# Reshaping a minibinder against a salmon louse protein

An arginine on a strand of the target, long and positively charged, stood out from the largely uncharged residues around it. The target was a luciferin-regenerating enzyme-like protein from Lepeophtheirus salmonis, and its partner was a 68-residue minibinder. All structures and effects on binding described here came from computational prediction, not laboratory measurement.

Target sequence: MYYIDYIRGVLLEFHYDLQRVKASAYYKLVDFKDIGLHGHPSGLALDTKGYLWIGFRGTGQIARIHPRKPDKINRILTIPQPDVTDIAFDNLKDTLYVLTRKSLYALRNIGAQGVLQPGYA

Starting binder sequence: MDDYLEIEPDDDVDLPYLLRFIYANEPKYFIIVVKSKERRKEIVKYLKENGLEAVADPKSPRIYVKKN

Predicted structure:
Amino acid sequence: MYYIDYIRGVLLEFHYDLQRVKASAYYKLVDFKDIGLHGHPSGLALDTKGYLWIGFRGTGQIARIHPRKPDKINRILTIPQPDVTDIAFDNLKDTLYVLTRKSLYALRNIGAQGVLQPGYA
Amino acid sequence: MDDYLEIEPDDDVDLPYLLRFIYANEPKYFIIVVKSKERRKEIVKYLKENGLEAVADPKSPRIYVKKN
């Protein structure tokens, strides 16, 4: 399972075996500033190819990172408003919704589809 | 058009932000979706004044944009 420590700007992984630790750490996969991502993380979404998409407040960047190769950025998108507050895919669609302090943007044709969540009834 | 990016902003998007978006991203081609026909005319005029190729689709809310 993957988490973002939004204060420290790090991507974390923890094991599912129910060990109890502080909410901020099991395994650090990457420190975002070490790979050139200097905004404040503010949103996480998963695509159907297993990539994580992370939004960044202050820079307006949205980065695509594979958790098994977290030191390499697969893609960066930059949106017009730098104050990204959240991101979410439309299910099975090549549409990424980007919430900002001012407005909502929809990005399409981004080369990725959001994961299906068929069990929600 | 092999490599393009589509964005649907709010109708009242700040026009310099659209220009920044276009130049901040790698694709040469962009689609901007804006529901207001009058606003699409304003955007096309602005983009052309800033050296881009831009044309509004007569049948849809799309603006087709190419970097020079």

The binder's first strand ran along the target from Tyr105 to Asn109, passing that arginine, Arg108. Its first helix and the following loop covered target Thr78, Pro80 and Gln81. Each design mutated the best binder so far, called the reference, which was initially the starting sequence.

## Design 1

Changing glutamate 8 to histidine and phenylalanine 21 to methionine severely compromised predicted affinity. On the strand, Glu8 had paired backbones with target Ala106 and formed a salt bridge with Arg108. On the helix, Phe21 had rested against target Pro80 and Leu107. No reliable pose emerged, and losing either the charge or the ring could have been responsible.

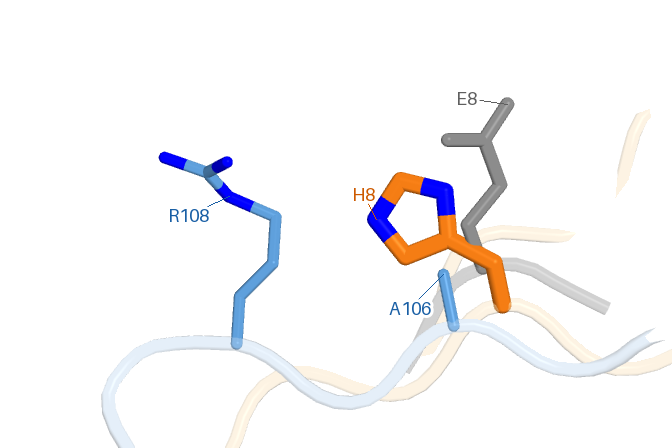
Glutamate 8 to histidine beside target Ala106 and Arg108, with the old side chain gray, the new one orange and target residues blue. Each close-up shows one of several predicted models, with close polar atoms joined by dashes; the description keeps to bonds found in a majority of the models.

## Design 2

For tyrosine 4 to phenylalanine with glutamate 6 to proline, the predicted outcome was a large loss of affinity, with no dependable pose. Tyr4 had touched target Asn109 and hydrogen-bonded to it through its own backbone. Glu6 had formed a salt bridge and paired backbones with target Arg108. Proline lacks both charge and an amide hydrogen, making it the likelier culprit.

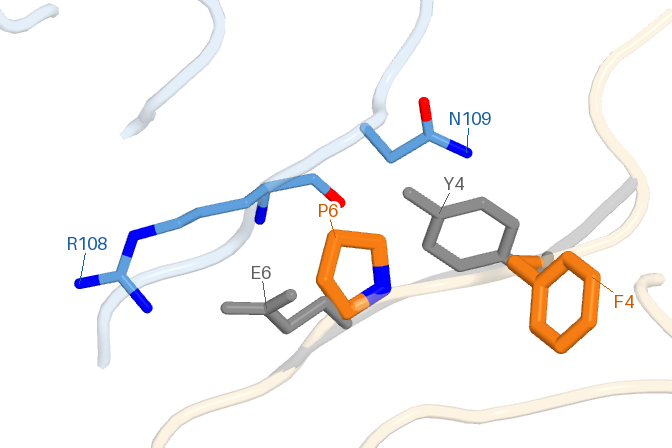
Glutamate 6 to proline and tyrosine 4 to phenylalanine, overlaid on the reference pose near target Arg108 and Asn109.

## Design 3

Asparagine 25 to methionine gave a far worse binder in the prediction, one that could not be placed with confidence. From the loop after the helix, Asn25 had hydrogen-bonded to the backbone of target Thr78. Methionine's side chain cannot replace that bond, so this lone mutation suggested an important polar anchor.

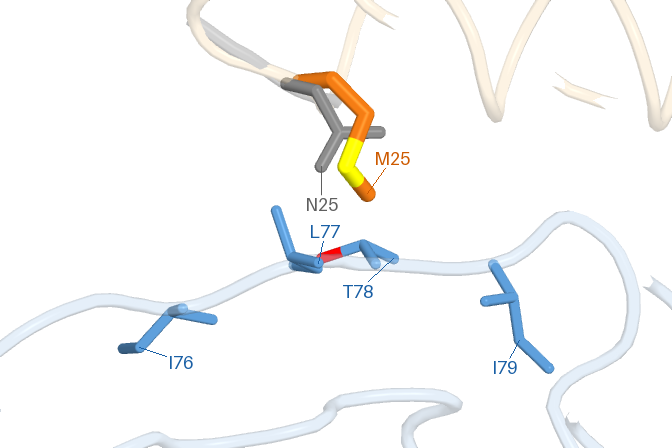
Asparagine 25 to methionine, overlaid on the reference pose beside target Ile76 to Ile79.

## Design 4

With leucine 5 to valine and asparagine 25 to valine, modelled affinity was heavily compromised and the pose uncertain. Leu5, on the strand, had only grazed target Leu77 and Arg108 to Ile110. Losing the hydrogen bond from Asn25 to Thr78 seemed the likelier cause, although the mutations were not separated.

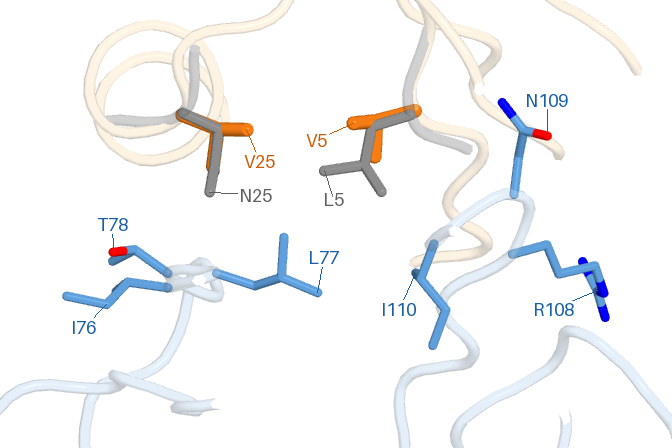
Asparagine 25 to valine and leucine 5 to valine, overlaid on the reference pose near target Leu77, Thr78 and Arg108 to Ile110.

## Design 5

Proline 9 to glutamate, aspartate 10 to threonine, tyrosine 17 to asparagine and asparagine 25 to arginine together brought a steep predicted loss of affinity. Pro9 had leaned on target Tyr105, Tyr17 on Pro80 and Gln81, and Asn25 had bonded to Thr78, while Asp10 hardly reached the target. With so much disturbed and no trustworthy pose, no single cause stood out.

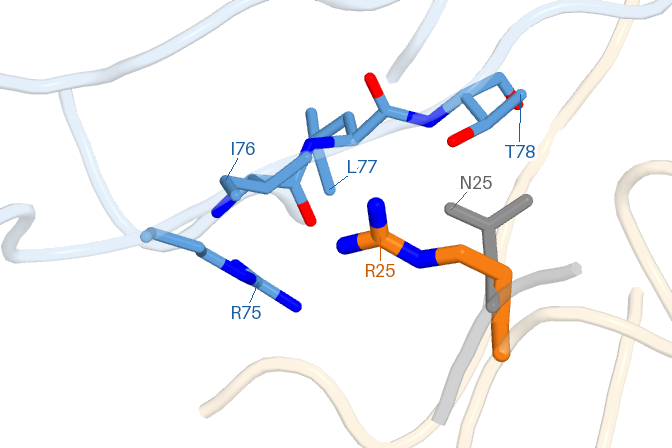
Asparagine 25 to arginine, overlaid on the reference pose beside target Arg75 to Thr78.

## Design 6

Isoleucine 7 to valine, aspartate 10 to proline, leucine 18 to valine and tyrosine 23 to glutamate made a better predicted binder, which became the reference. Pro10, in the loop after the strand, settled against target Ser103 and Tyr105, a plausible source of the shared gain. The smaller Val7 kept target Leu107 but lost Tyr105, and binder Tyr17 lost Gln81. Helix positions 18 and 23 made no steady contact before or after.

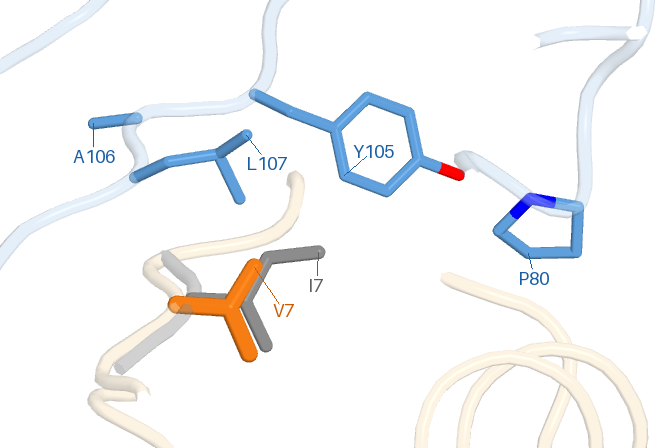
Isoleucine 7 to valine among target Pro80, Tyr105, Ala106 and Leu107.

## Design 7

Expected affinity for glutamate 6 to leucine with proline 10 to valine was badly compromised, and no convincing pose remained. Leucine could not form the salt bridge to target Arg108, and valine lacked the ring that had fitted against Ser103 and Tyr105. Either might have mattered.

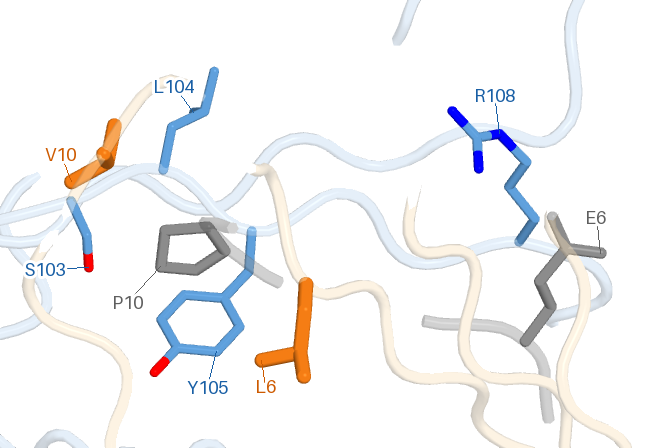
Glutamate 6 to leucine and proline 10 to valine, overlaid on the reference pose near target Ser103, Tyr105 and Arg108.

## Design 8

Valine 13 to glutamate with alanine 24 to asparagine led to a large predicted loss of affinity. Val13, in a loop, had brushed target Tyr105, and Ala24, on the helix, had sat against Thr78. Larger polar groups may have suited these spots poorly, but there was no reliable pose to confirm it.

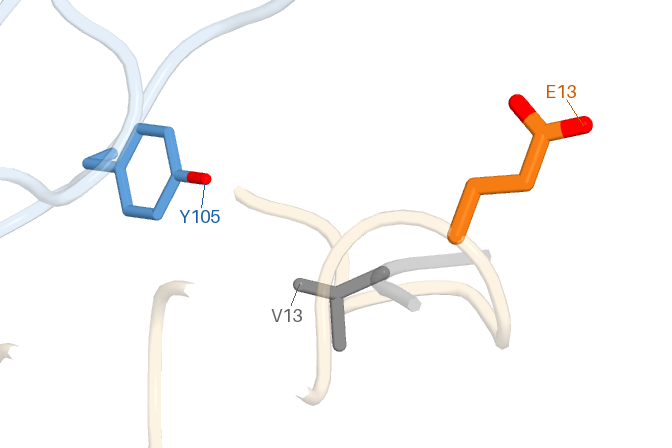
Valine 13 to glutamate, overlaid on the reference pose near target Tyr105.

## Design 9

Leucine 5 to phenylalanine and glutamate 8 to glutamine produced a much worse modelled binder, without a credible pose. Leu5 had been resting on target Leu77, where a ring might have been too bulky. Glutamine kept the shape of Glu8 but removed the charge that attracted target Arg108. Their effects could not be told apart.

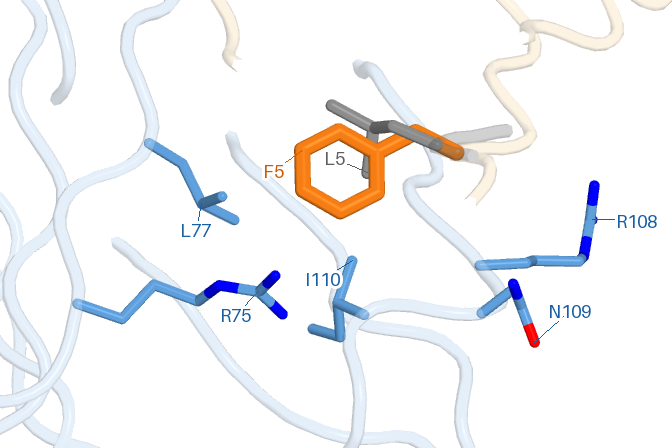
Leucine 5 to phenylalanine near target Arg75, Leu77 and Arg108 to Ile110.

## Design 10

Proline 9 to alanine with arginine 39 to lysine improved predicted affinity, and both were carried forward. Ala9 still touched target Tyr105, while position 39, on the second helix, had no steady contact. Elsewhere, binder Val7 reached target Pro80, Tyr17 reached Pro82, and Arg20 hydrogen-bonded to the Thr59 backbone, although Phe21 left Leu107. Freeing the strand from proline may have let the interface resettle.

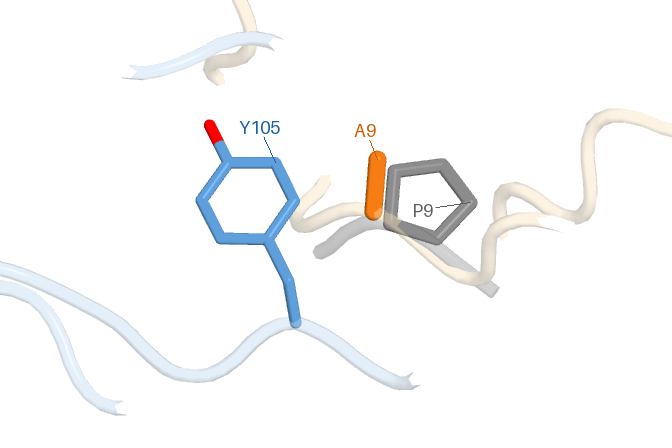
Proline 9 to alanine beside target Tyr105.

## Design 11

For aspartate 2 to proline, the predicted outcome was a gain of affinity, giving a new reference. Asp2, in the binder's opening loop, had made no lasting contact, whereas Pro2 lay against target Asn109, Ile110 and Gly111. Its rigid, nonpolar ring probably helped by extending the interface along this uncharged loop.

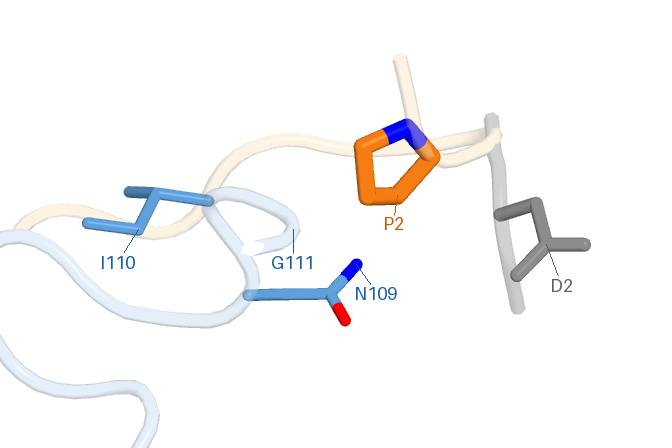
Aspartate 2 to proline beside target Asn109, Ile110 and Gly111.

## Design 12

Proline 10 to aspartate, restoring the starting residue, gave a worse predicted binder. Asp10 touched target Ser103 but lost Tyr105. New contacts from binder Val7 to target Tyr105 and Phe21 to Leu107, plus a salt bridge from Asp14 to Lys102, did not compensate. This isolated proline's advantage, probably its rigidity and its fit against the tyrosine ring.

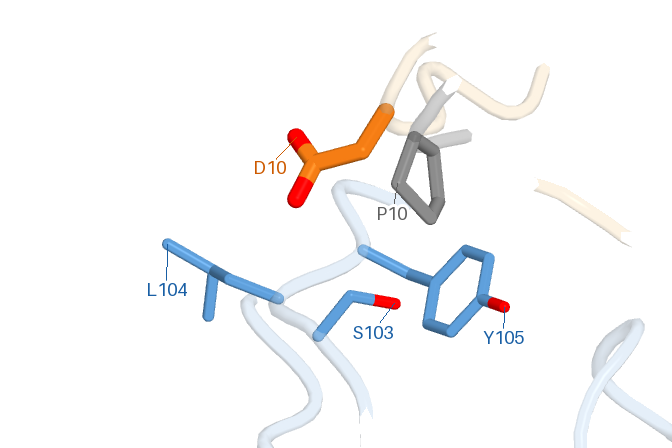
Proline 10 to aspartate beside target Ser103, Leu104 and Tyr105.

## Design 13

Proline 10 to serine with phenylalanine 21 to asparagine sharply compromised computed affinity. Ser10 traded packing on target Ser103 and Tyr105 for a hydrogen bond to Ser103. Asn21 still touched target Ile79 and Pro80, adding hydrogen bonds to Thr78 and the Ile79 backbone. Binder Asn25 gained a bond to Thr78, while Arg20 lost Thr59. Extra hydrogen bonds apparently could not replace the nonpolar rings, perhaps because polar groups must shed water to form them.

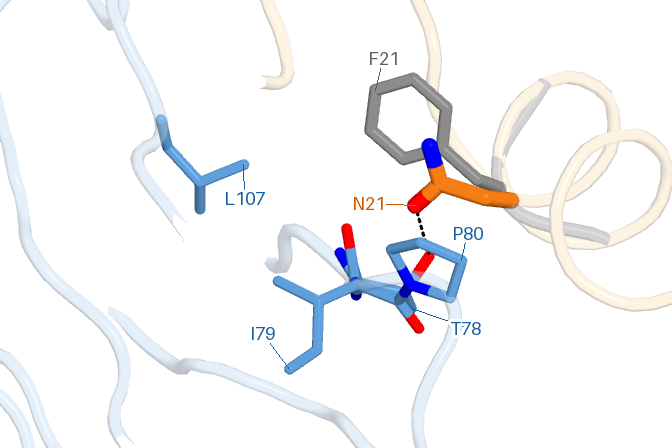
Phenylalanine 21 to asparagine among target Thr78, Ile79, Pro80 and Leu107.

## Design 14

Arginine 20 to proline with valine 55 to glutamate brought a predicted gain of affinity, and this design became the reference. Neither Pro20, on the first helix, nor Glu55, on the third strand, steadily touched the target, and the bond to Thr59 disappeared. Binder Leu5 gained target Leu107, Phe21 gained Thr78, and Asn25 added a hydrogen bond to Thr78, while Val7 left Pro80 and Ala24 left Thr78. The benefit seemed indirect, possibly from a repositioned helix.

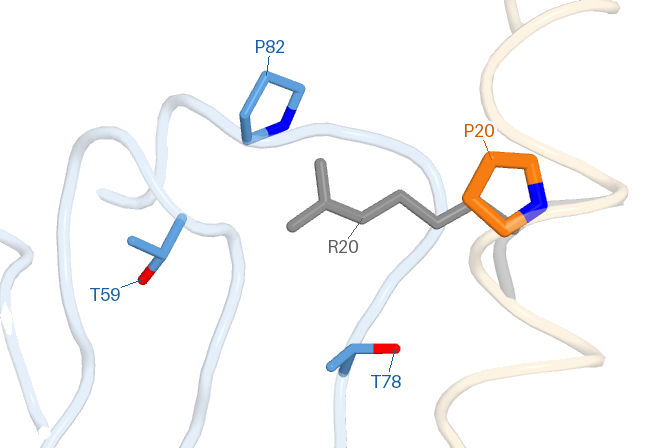
Arginine 20 to proline near target Thr59, Thr78 and Pro82.

## Design 15

Glutamate 6 to phenylalanine yielded a worse binder in the model. Phe6 preserved the backbone pairing and packing with target Arg108, and binder Glu8 gained contact with Ala106, but the salt bridge from position 6 vanished. The negative charge therefore appeared to contribute something that packing could not.

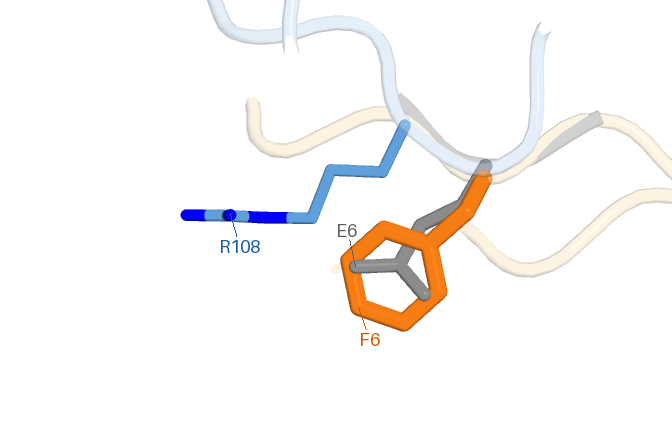
Glutamate 6 to phenylalanine beside target Arg108.

## Design 16

With glutamate 6 to arginine and asparagine 25 to glutamine, predicted affinity was severely compromised and the pose unresolved. Arginine put a like charge opposite target Arg108. Glutamine kept the amide of Asn25, but its extra length may have spoiled the hydrogen bonds to Thr78. Either could have explained the loss.

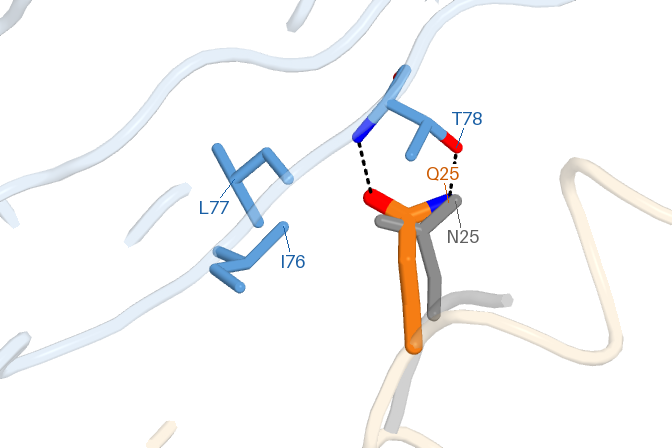
Asparagine 25 to glutamine, overlaid on the reference pose beside target Ile76, Leu77 and Thr78.

## What the target favored

Design 14 was the best overall, with a confidently modelled interface and far better predicted binding than the start.

Final binder sequence: MPDYLEVEAPDDVDLPYVLPFIEANEPKYFIIVVKSKEKRKEIVKYLKENGLEAEADPKSPRIYVKKN

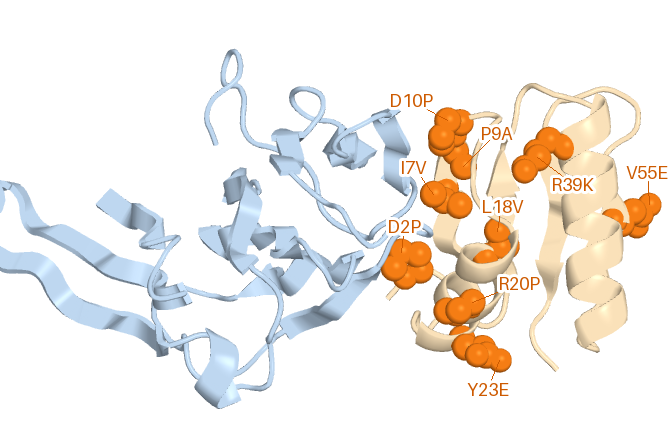
The final complex, with the target pale blue, the binder pale orange and side chains that differ from the start as orange spheres.

The predictions favored a binder strand pairing with target Ala106 and Arg108, with glutamates at positions 6 and 8 facing the arginine. Only position 6 was tested alone. Around them, Tyr4 met target Asn109, Leu5 and Val7 covered Leu107, and a small Ala9 met Tyr105. Prolines were preferred at either end of the strand, at position 2 against target Asn109 to Gly111 and at position 10 against Ser103 and Tyr105.

Along the helix, the models favored aromatic Tyr17 and Phe21 over the target stretch from Thr78 to Pro82, though neither was varied alone. Just beyond, they favored a short amide, Asn25, hydrogen-bonded to Thr78, and every design replacing it fared far worse. The predictions argued against removing or reversing the negative charges facing Arg108, altering Asn25, or trading nonpolar rings for small polar groups, even when these added hydrogen bonds.